# Design review: a nanobody against an L7Ae-like ribosomal protein

Target, the 50S ribosomal protein L7Ae-like protein from a Clostridia bacterium: MLMHRLKDAEEKVVGYKQALKAIERGRAQLVFLADNAPENLRVSILEMCQNRGVAIVEVASMTDLGKACGIQVDASVAAILNPHHHNS

Starting nanobody: QVQLVESGGGLVQAGGSLRLSCAASGSISSFSPMGWYRQAPGKQRELVAAIAGDGNIIYADSVKGRFTLSRDNAKNTVYLQMNSLKPEDTAVYYCNVQGLKLYWGQGTQVTVSS

Co-folded model of the target and the binder:
Amino acid sequence: MLMHRLKDAEEKVVGYKQALKAIERGRAQLVFLADNAPENLRVSILEMCQNRGVAIVEVASMTDLGKACGIQVDASVAAILNPHHHNS
Amino acid sequence: QVQLVESGGGLVQAGGSLRLSCAASGSISSFSPMGWYRQAPGKQRELVAAIAGDGNIIYADSVKGRFTLSRDNAKNTVYLQMNSLKPEDTAVYYCNVQGLKLYWGQGTQVTVSS
Repeated sequence: MLMHRLKDAEEKVVGYKQALKAIERGRAQLVFLADNAPENLRVSILEMCQNRGVAIVEVASMTDLGKACGIQVDASVAAILNPHHHNS
Repeated sequence: QVQLVESGGGLVQAGGSLRLSCAASGSISSFSPMGWYRQAPGKQRELVAAIAGDGNIIYADSVKGRFTLSRDNAKNTVYLQMNSLKPEDTAVYYCNVQGLKLYWGQGTQVTVSS
């Protein structure tokens, strides 16, 4: 399951603001978005991902996403970051 | 507004192959990520494969090497070639398109018998 990739990712961010910045800056490889996250947060993430073409993995709940991130609280959004900076 | 037309499901013996297709129409672009999810009875829906706007493809680990996702951008259509099918691949497969919300197909049943 892709949730193990989030757990094992060397570079990741957890949280709406950090994820939104990563997407905006082109750093997000894959975004995980909880289905029960607040609608205004979901809309902002979906819009930015559409503009950047970043794939979203839907996660059933914020509880499941928090567990995958290895934290003791719910998480609405997380992102796996590109493992290397692009200097090409 | 996005409309999705899925096809290609069915019953197949273990070790067999199926090819799913999903044609998307409406307010989408060639940069809209597209892919496939699946849901087995009593389980949560899980991502199978997705293609991002930059063409990068992401596979679930359970299908890597067996499934191949491709996209025809001119038709806004994705194809999922499923080889070496196993009974655990049995599920309803849903096409997914990312726009201002997540759009879902109605689902197509894939049944793999042993």

The site spans a target helix carrying Leu46 and Gln50, a loop from Gly53 to Ala55, the following strand from Ile56 to Glu58, and a patch around Leu2 and Leu30. The nanobody meets it with all three CDR loops and with its framework, where Tyr37 hydrogen-bonds to the strand's backbone and Arg45 forms a salt bridge with target Glu58.

All structures and binding outcomes here are computed, not measured. Numbering is sequential along each chain, and residues belong to the nanobody unless marked as the target's. Each round modifies the parent sequence, the best design so far, and is compared with it.

## Round 1: A52G + I58V + G99T

In CDR2, Ala52 grazes target Gly53 and Ala55, while Ile58 packs against target Leu2 and Leu30. Gly99 in CDR3 brushes the target helix. The combination is disfavored by the calculation. Val58 keeps only the Leu30 contact and Thr99 adds little, although Leu100 now reaches target Gln50. Thinner hydrophobic packing at position 58 may contribute.

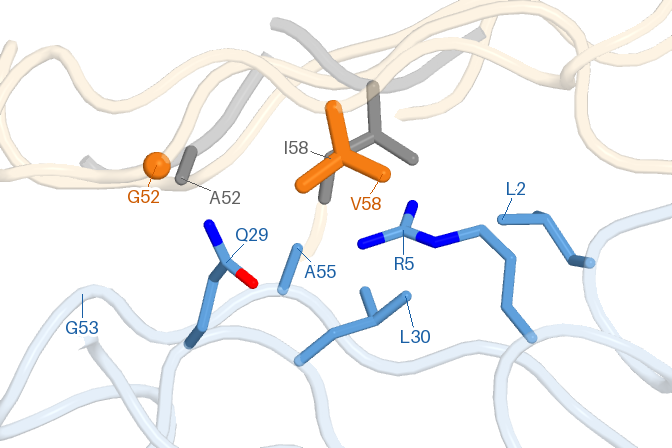
I58V and A52G near target Leu2, Leu30, Gly53 and Ala55, with old side chains gray, new ones orange and target residues blue. The close-ups each come from a single predicted structure, whose polar contacts are dashed; a bond that most other predictions lack is treated as absent in the text.

## Round 2: Y59G + G99P + L102Y

The backbone of CDR2's Tyr59 hydrogen-bonds to target Arg5. In CDR3, Gly99 skims the helix and Leu102 rests against target Leu46 and Glu58. The result is a large predicted loss, with no reliable binding pose. Proline could restrict the loop, but its effect cannot be separated from the others.

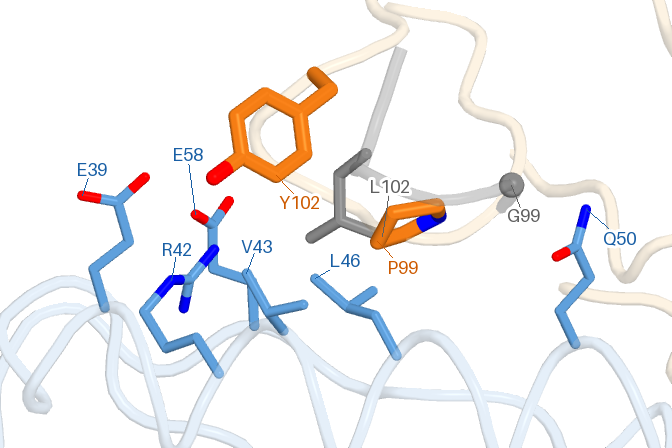
L102Y and G99P, laid onto the parent's pose, near target Arg42, Leu46, Gln50 and Glu58.

## Round 3: Q98N + L100G + K101G

All three swaps fall in CDR3. Gln98 hydrogen-bonds to the backbone of target Val54 and Ile56, while Leu100 and Lys101 only graze the helix. Predicted binding is essentially unchanged, and the parent stays. The shorter Asn98 bonds instead to the backbone of target Leu46, and Gly100's backbone bonds to target Gln50. These new hydrogen bonds may offset those lost.

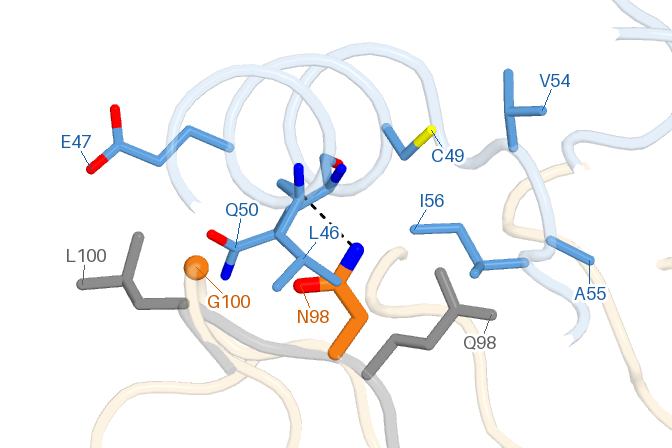
Q98N and L100G near target Leu46, Gln50, Val54 and Ile56.

## Round 4: P33L + G99H + L100A

Pro33 in CDR1 sits against target Gly53 and Ala55; Gly99 and Leu100 lightly touch the helix. These swaps are predicted to diminish binding sharply. The complex cannot be modelled with confidence, so crowding by leucine or histidine is only a guess.

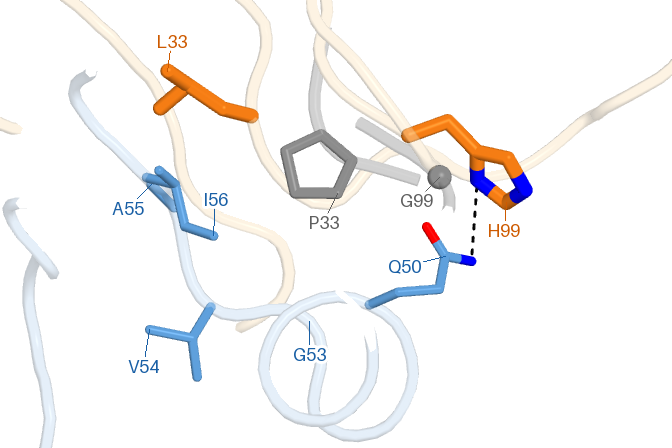
P33L and G99H near target Gln50, Gly53, Ala55 and Ile56.

## Round 5: P33G + G53F + Y59L

Pro33 packs against the target loop, CDR2's Gly53 makes a backbone-to-backbone hydrogen bond with target Gly53, and Tyr59's backbone bonds to target Arg5. The calculation strongly disfavors the set and yields no dependable pose. Exchanging rigid proline for glycine might loosen CDR1, though any of the swaps could be responsible.

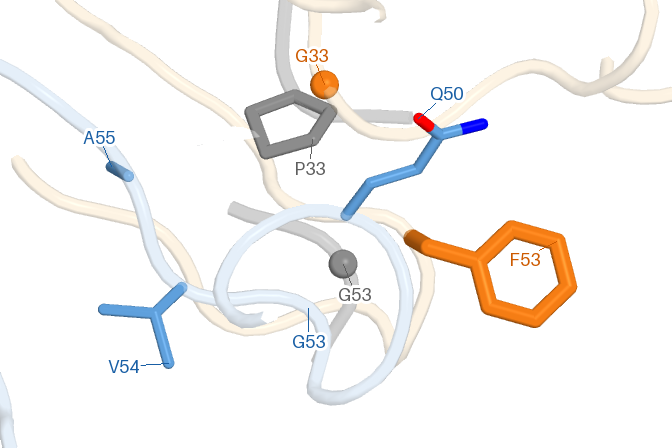
P33G and G53F near target Gln50, Gly53, Val54 and Ala55.

## Round 6: F31N + P33Q + K101R

Phe31 in CDR1 just reaches target Gly53, Pro33 lies against target Gly53 and Ala55, and Lys101 grazes target Leu46. This brings a large predicted gain and becomes the parent sequence.

Asn31 hydrogen-bonds to the backbone of target Gln50, and Gln33 to that of target Ile56. Ser32 also gains a bond to target Gln50, while Arg101 remains peripheral. The interface shifts, giving up Tyr37's bond to target Ile56, Gly53's backbone bond and Ile58's contact with target Leu30. Amide side chains suit exposed backbone groups, so a better-anchored CDR1 is a plausible explanation, although no swap is tested alone.

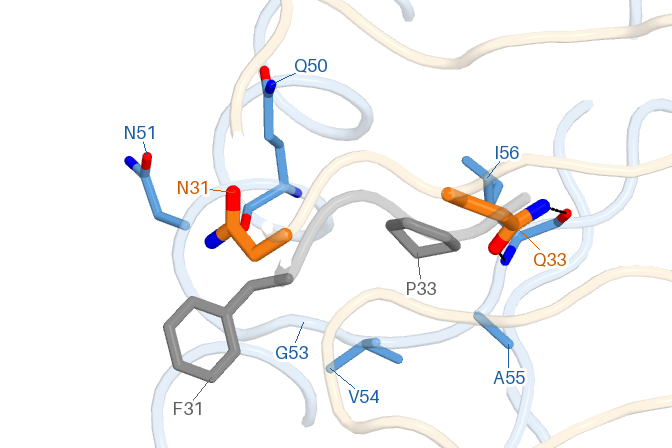
P33Q and F31N near target Gln50, Gly53, Ala55 and Ile56.

## Round 7: Q33V + Q98T + L102F

Gln33 bonds to the backbone of target Ile56, and Gln98, in this parent, to that of target Leu46. Leu102 packs against target Leu46 and Glu58. The swaps are predicted to diminish binding. Phe102 spreads onto target Leu33, Arg42 and Val57, but Val33 and Thr98 make only glancing contact, and Ser32 loses its bond to target Gln50. The added packing apparently fails to repay three lost hydrogen bonds.

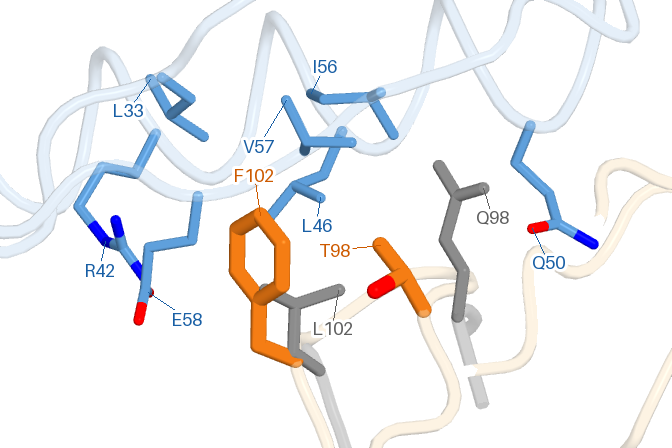
L102F and Q98T near target Arg42, Leu46, Gln50, Ile56 and Glu58.

## Round 8: I58V + G99P + L102I

Ile58 now lies against target Leu2 and Ala55, Gly99 skims the helix, and Leu102 covers target Leu46 and Glu58. A steep predicted loss follows, without a trustworthy pose. Two swaps are chemically mild, which casts suspicion on the proline, though small changes in shape can also spoil packing.

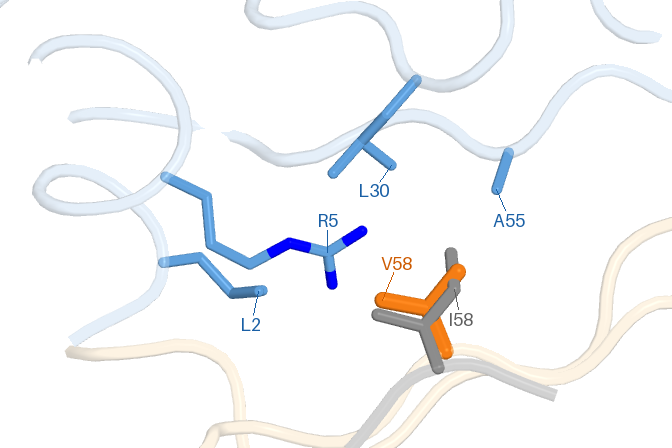
I58V near target Leu2, Arg5, Leu30 and Ala55.

## Round 9: S29G + G99V + L102F

Ser29 in CDR1 and Gly99 both brush target Gln50, while Leu102 meets target Leu46 and Glu58. This variant is heavily disfavored by the calculation. Phe102 adds packing on target Ile56, Gly29 has no lasting contact, and Val99 hardly engages. Ser32's bond to target Gln50 disappears again, which may matter, but the contacts do not explain so large a drop.

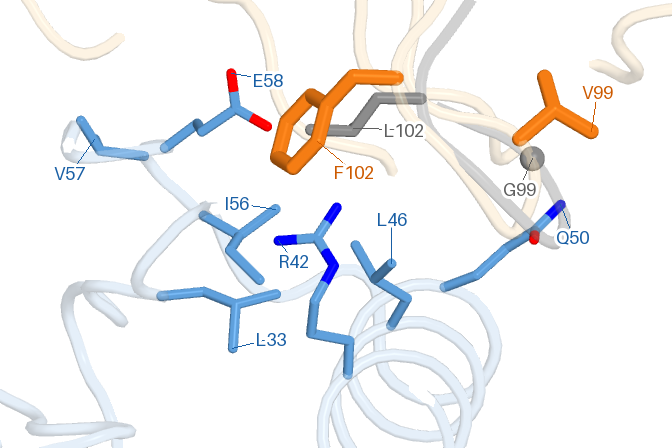
L102F and G99V near target Leu46, Gln50, Ile56 and Glu58.

## Round 10: S32N + Q33P + G53F

Ser32 hydrogen-bonds to target Gln50, Gln33 bonds to the backbone of target Ile56, and Gly53 only grazes the target loop. The set is predicted to boost binding and is carried forward as the parent sequence.

Asn32 keeps the bond to target Gln50, the restored Pro33 packs on target Ala55, and Phe53 lies across target Gln50, Gly53 and Val54. Ile58 regains target Leu30 and Asp61 engages target Met1, while Asn31 loses its hydrogen bond. Lacking a side chain, target Gly53 probably offers a flat surface for the ring. G53F also appeared in round 5, so its value may depend on the accompanying residues.

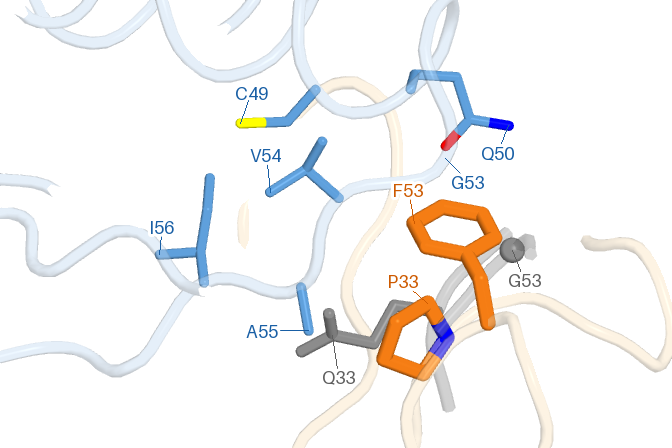
G53F and Q33P near target Gln50, Gly53, Val54 and Ala55.

## Round 11: F53W + Y59N + G99T

Phe53 covers target Gln50, Gly53 and Val54, Tyr59 now has no persistent target contact, and Gly99 skims the helix. The outcome is a large predicted loss. Trp53 adds packing on target Ala55 and a bond to the backbone of target Val54, while Asn59 and Thr99 make only light contact. However, Asn32 and Asp61 lose their hydrogen bonds to target Gln50 and Met1. The larger ring may displace the nanobody, or the other swaps may disturb its loops.

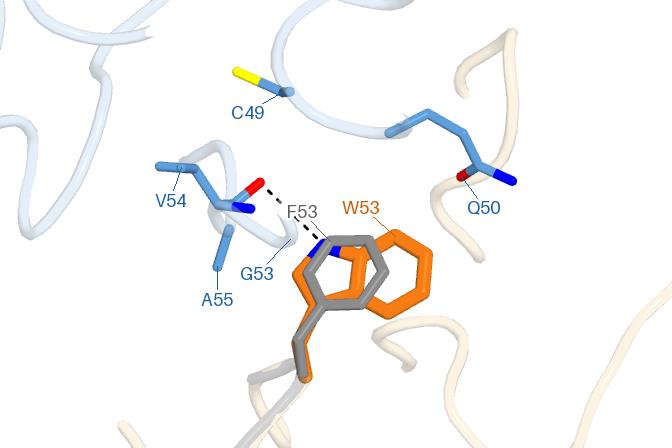
F53W near target Gln50, Gly53, Val54 and Ala55.

## Round 12: F53I + I58M + Y59G

Within CDR2, Phe53 rests on the target's helix end and loop, Ile58 packs against target Leu2 and Leu30, and Tyr59 has no steady partner. The calculation strongly disfavors these swaps and settles on no convincing pose. Branched isoleucine may be a poor substitute for a flat ring, and glycine may loosen the strand.

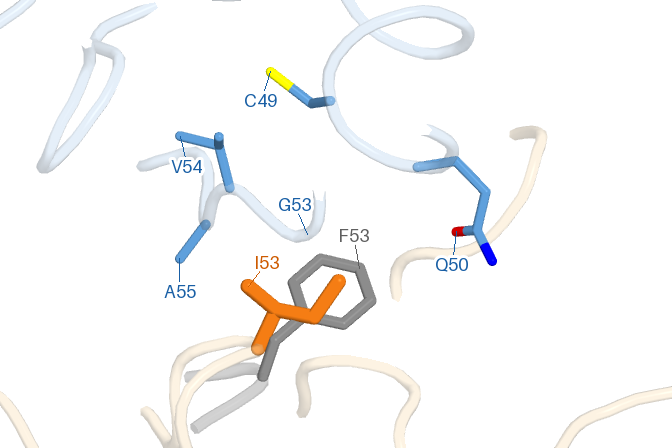
F53I, laid onto the parent's pose, near target Gln50, Gly53 and Val54.

## Round 13: F53S + I58A + Y59R

The same positions change: Phe53 on the target loop, Ile58 on the two target leucines, and the unengaged Tyr59. Binding is predicted to diminish greatly, and the pose is uncertain. Serine and alanine probably leave both packing surfaces poorly covered.

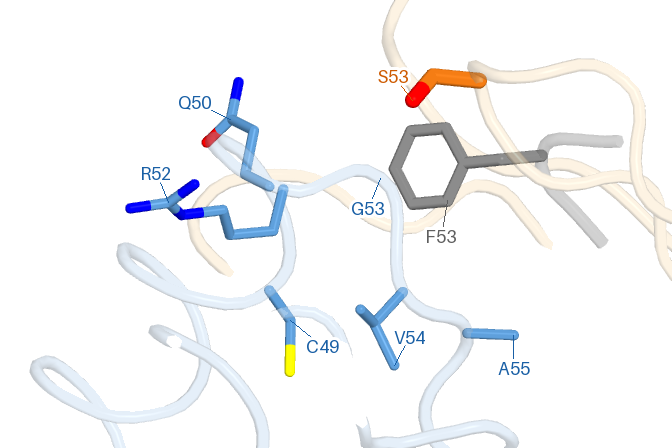
F53S near target Gln50, Arg52, Gly53 and Val54.

## Round 14: I58Y + Y59M + L102F

Ile58 contacts target Leu2 and Leu30, Leu102 contacts target Leu46 and Glu58, and Tyr59 has no stable contact. This is another large predicted loss, with no credible pose. Phe102 found room in rounds 7 and 9, which hints that the CDR2 swaps are harder to accommodate.

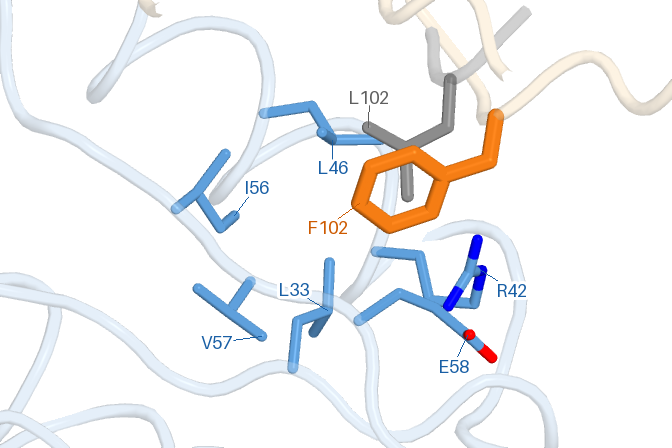
L102F near target Arg42, Leu46, Ile56 and Glu58.

## Round 15: A52D + Y59K + Q98L

Ala52 grazes target Ala55, and Tyr59 remains unengaged. Gln98, in this parent, again bonds to the backbone of target Val54 and Ile56. The trio is strongly disfavored by the calculation, and its pose is unresolved. A leucine side chain cannot make those hydrogen bonds, and aspartate brings charge beside a nonpolar residue; either could be costly.

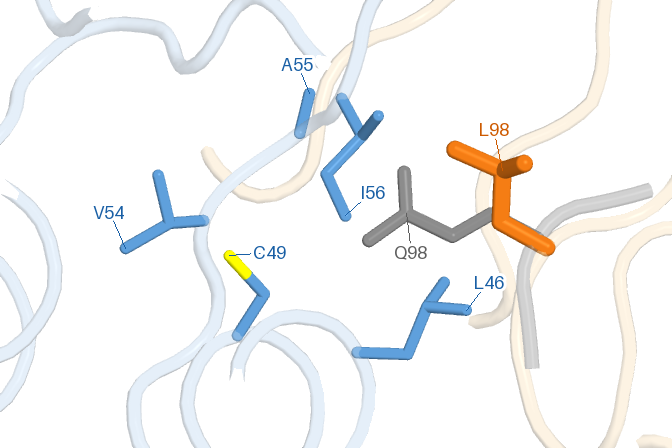
Q98L, laid onto the parent's pose, near target Val54, Ala55 and Ile56.

## Round 16: I58V + R101L + L102M

Ile58 packs against target Leu2 and Leu30, Arg101 brushes target Leu46, and Leu102 sits on target Leu46 and Glu58. The swaps are predicted to diminish binding substantially, leaving no well-defined pose. Valine may shorten the reach to target Leu2, as in round 1, but the cause remains open.

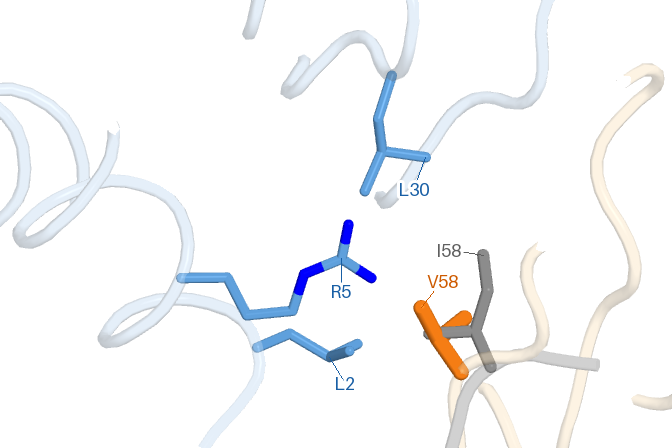
I58V near target Leu2, Arg5 and Leu30.

## The best design and what the target wants

The best design comes from round 10: QVQLVESGGGLVQAGGSLRLSCAASGSISSNNPMGWYRQAPGKQRELVAAIAFDGNIIYADSVKGRFTLSRDNAKNTVYLQMNSLKPEDTAVYYCNVQGLRLYWGQGTQVTVSS

It differs from the start by F31N + S32N + G53F + K101R, a large predicted gain with a confidently modelled interface.

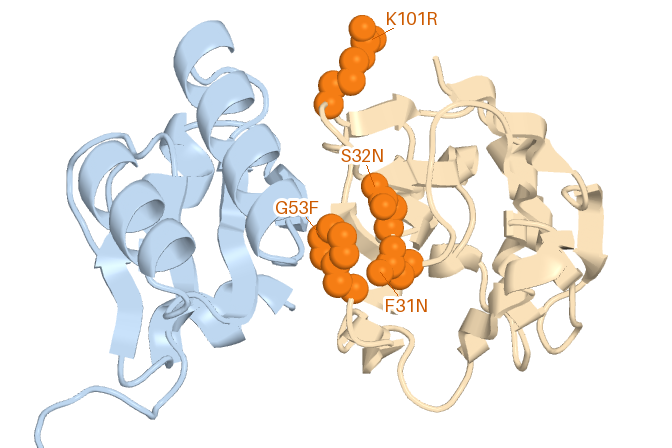
The final complex, with the target pale blue, the nanobody pale orange and side chains that differ from the start as orange spheres.

The predictions favor polar anchors surrounded by well-fitted packing. Target Gln50 takes a hydrogen bond from position 32, serine or asparagine, in both improved designs. Gln98 supplies an amide to the exposed backbone of target Val54 and Ile56. Phe53 lays a flat ring over target Gly53, with compact Pro33 on target Ala55. Aliphatic side chains cover the rest: Ile58 on target Leu2 and Leu30, Leu47 on target Val57, Leu100 on target Glu47 and Gln50, and Leu102 on target Leu46.

The framework carries much of the modelled interface too. Tyr37, Arg45 and Trp104 surround target Glu58, while Gln44 bonds to target Asp64 and Asp61 to the backbone of target Met1.

The predictions argue against replacing Ile58, Tyr59, Gly99, Leu102 or, once present, Phe53. Every variant doing so fares worse, although always with other swaps alongside. Tyr59 and Gly99 contribute little direct contact and may instead support the nanobody's shape. Extra bulk is also best avoided where it accompanies the loss of the hydrogen bond from position 32 to target Gln50.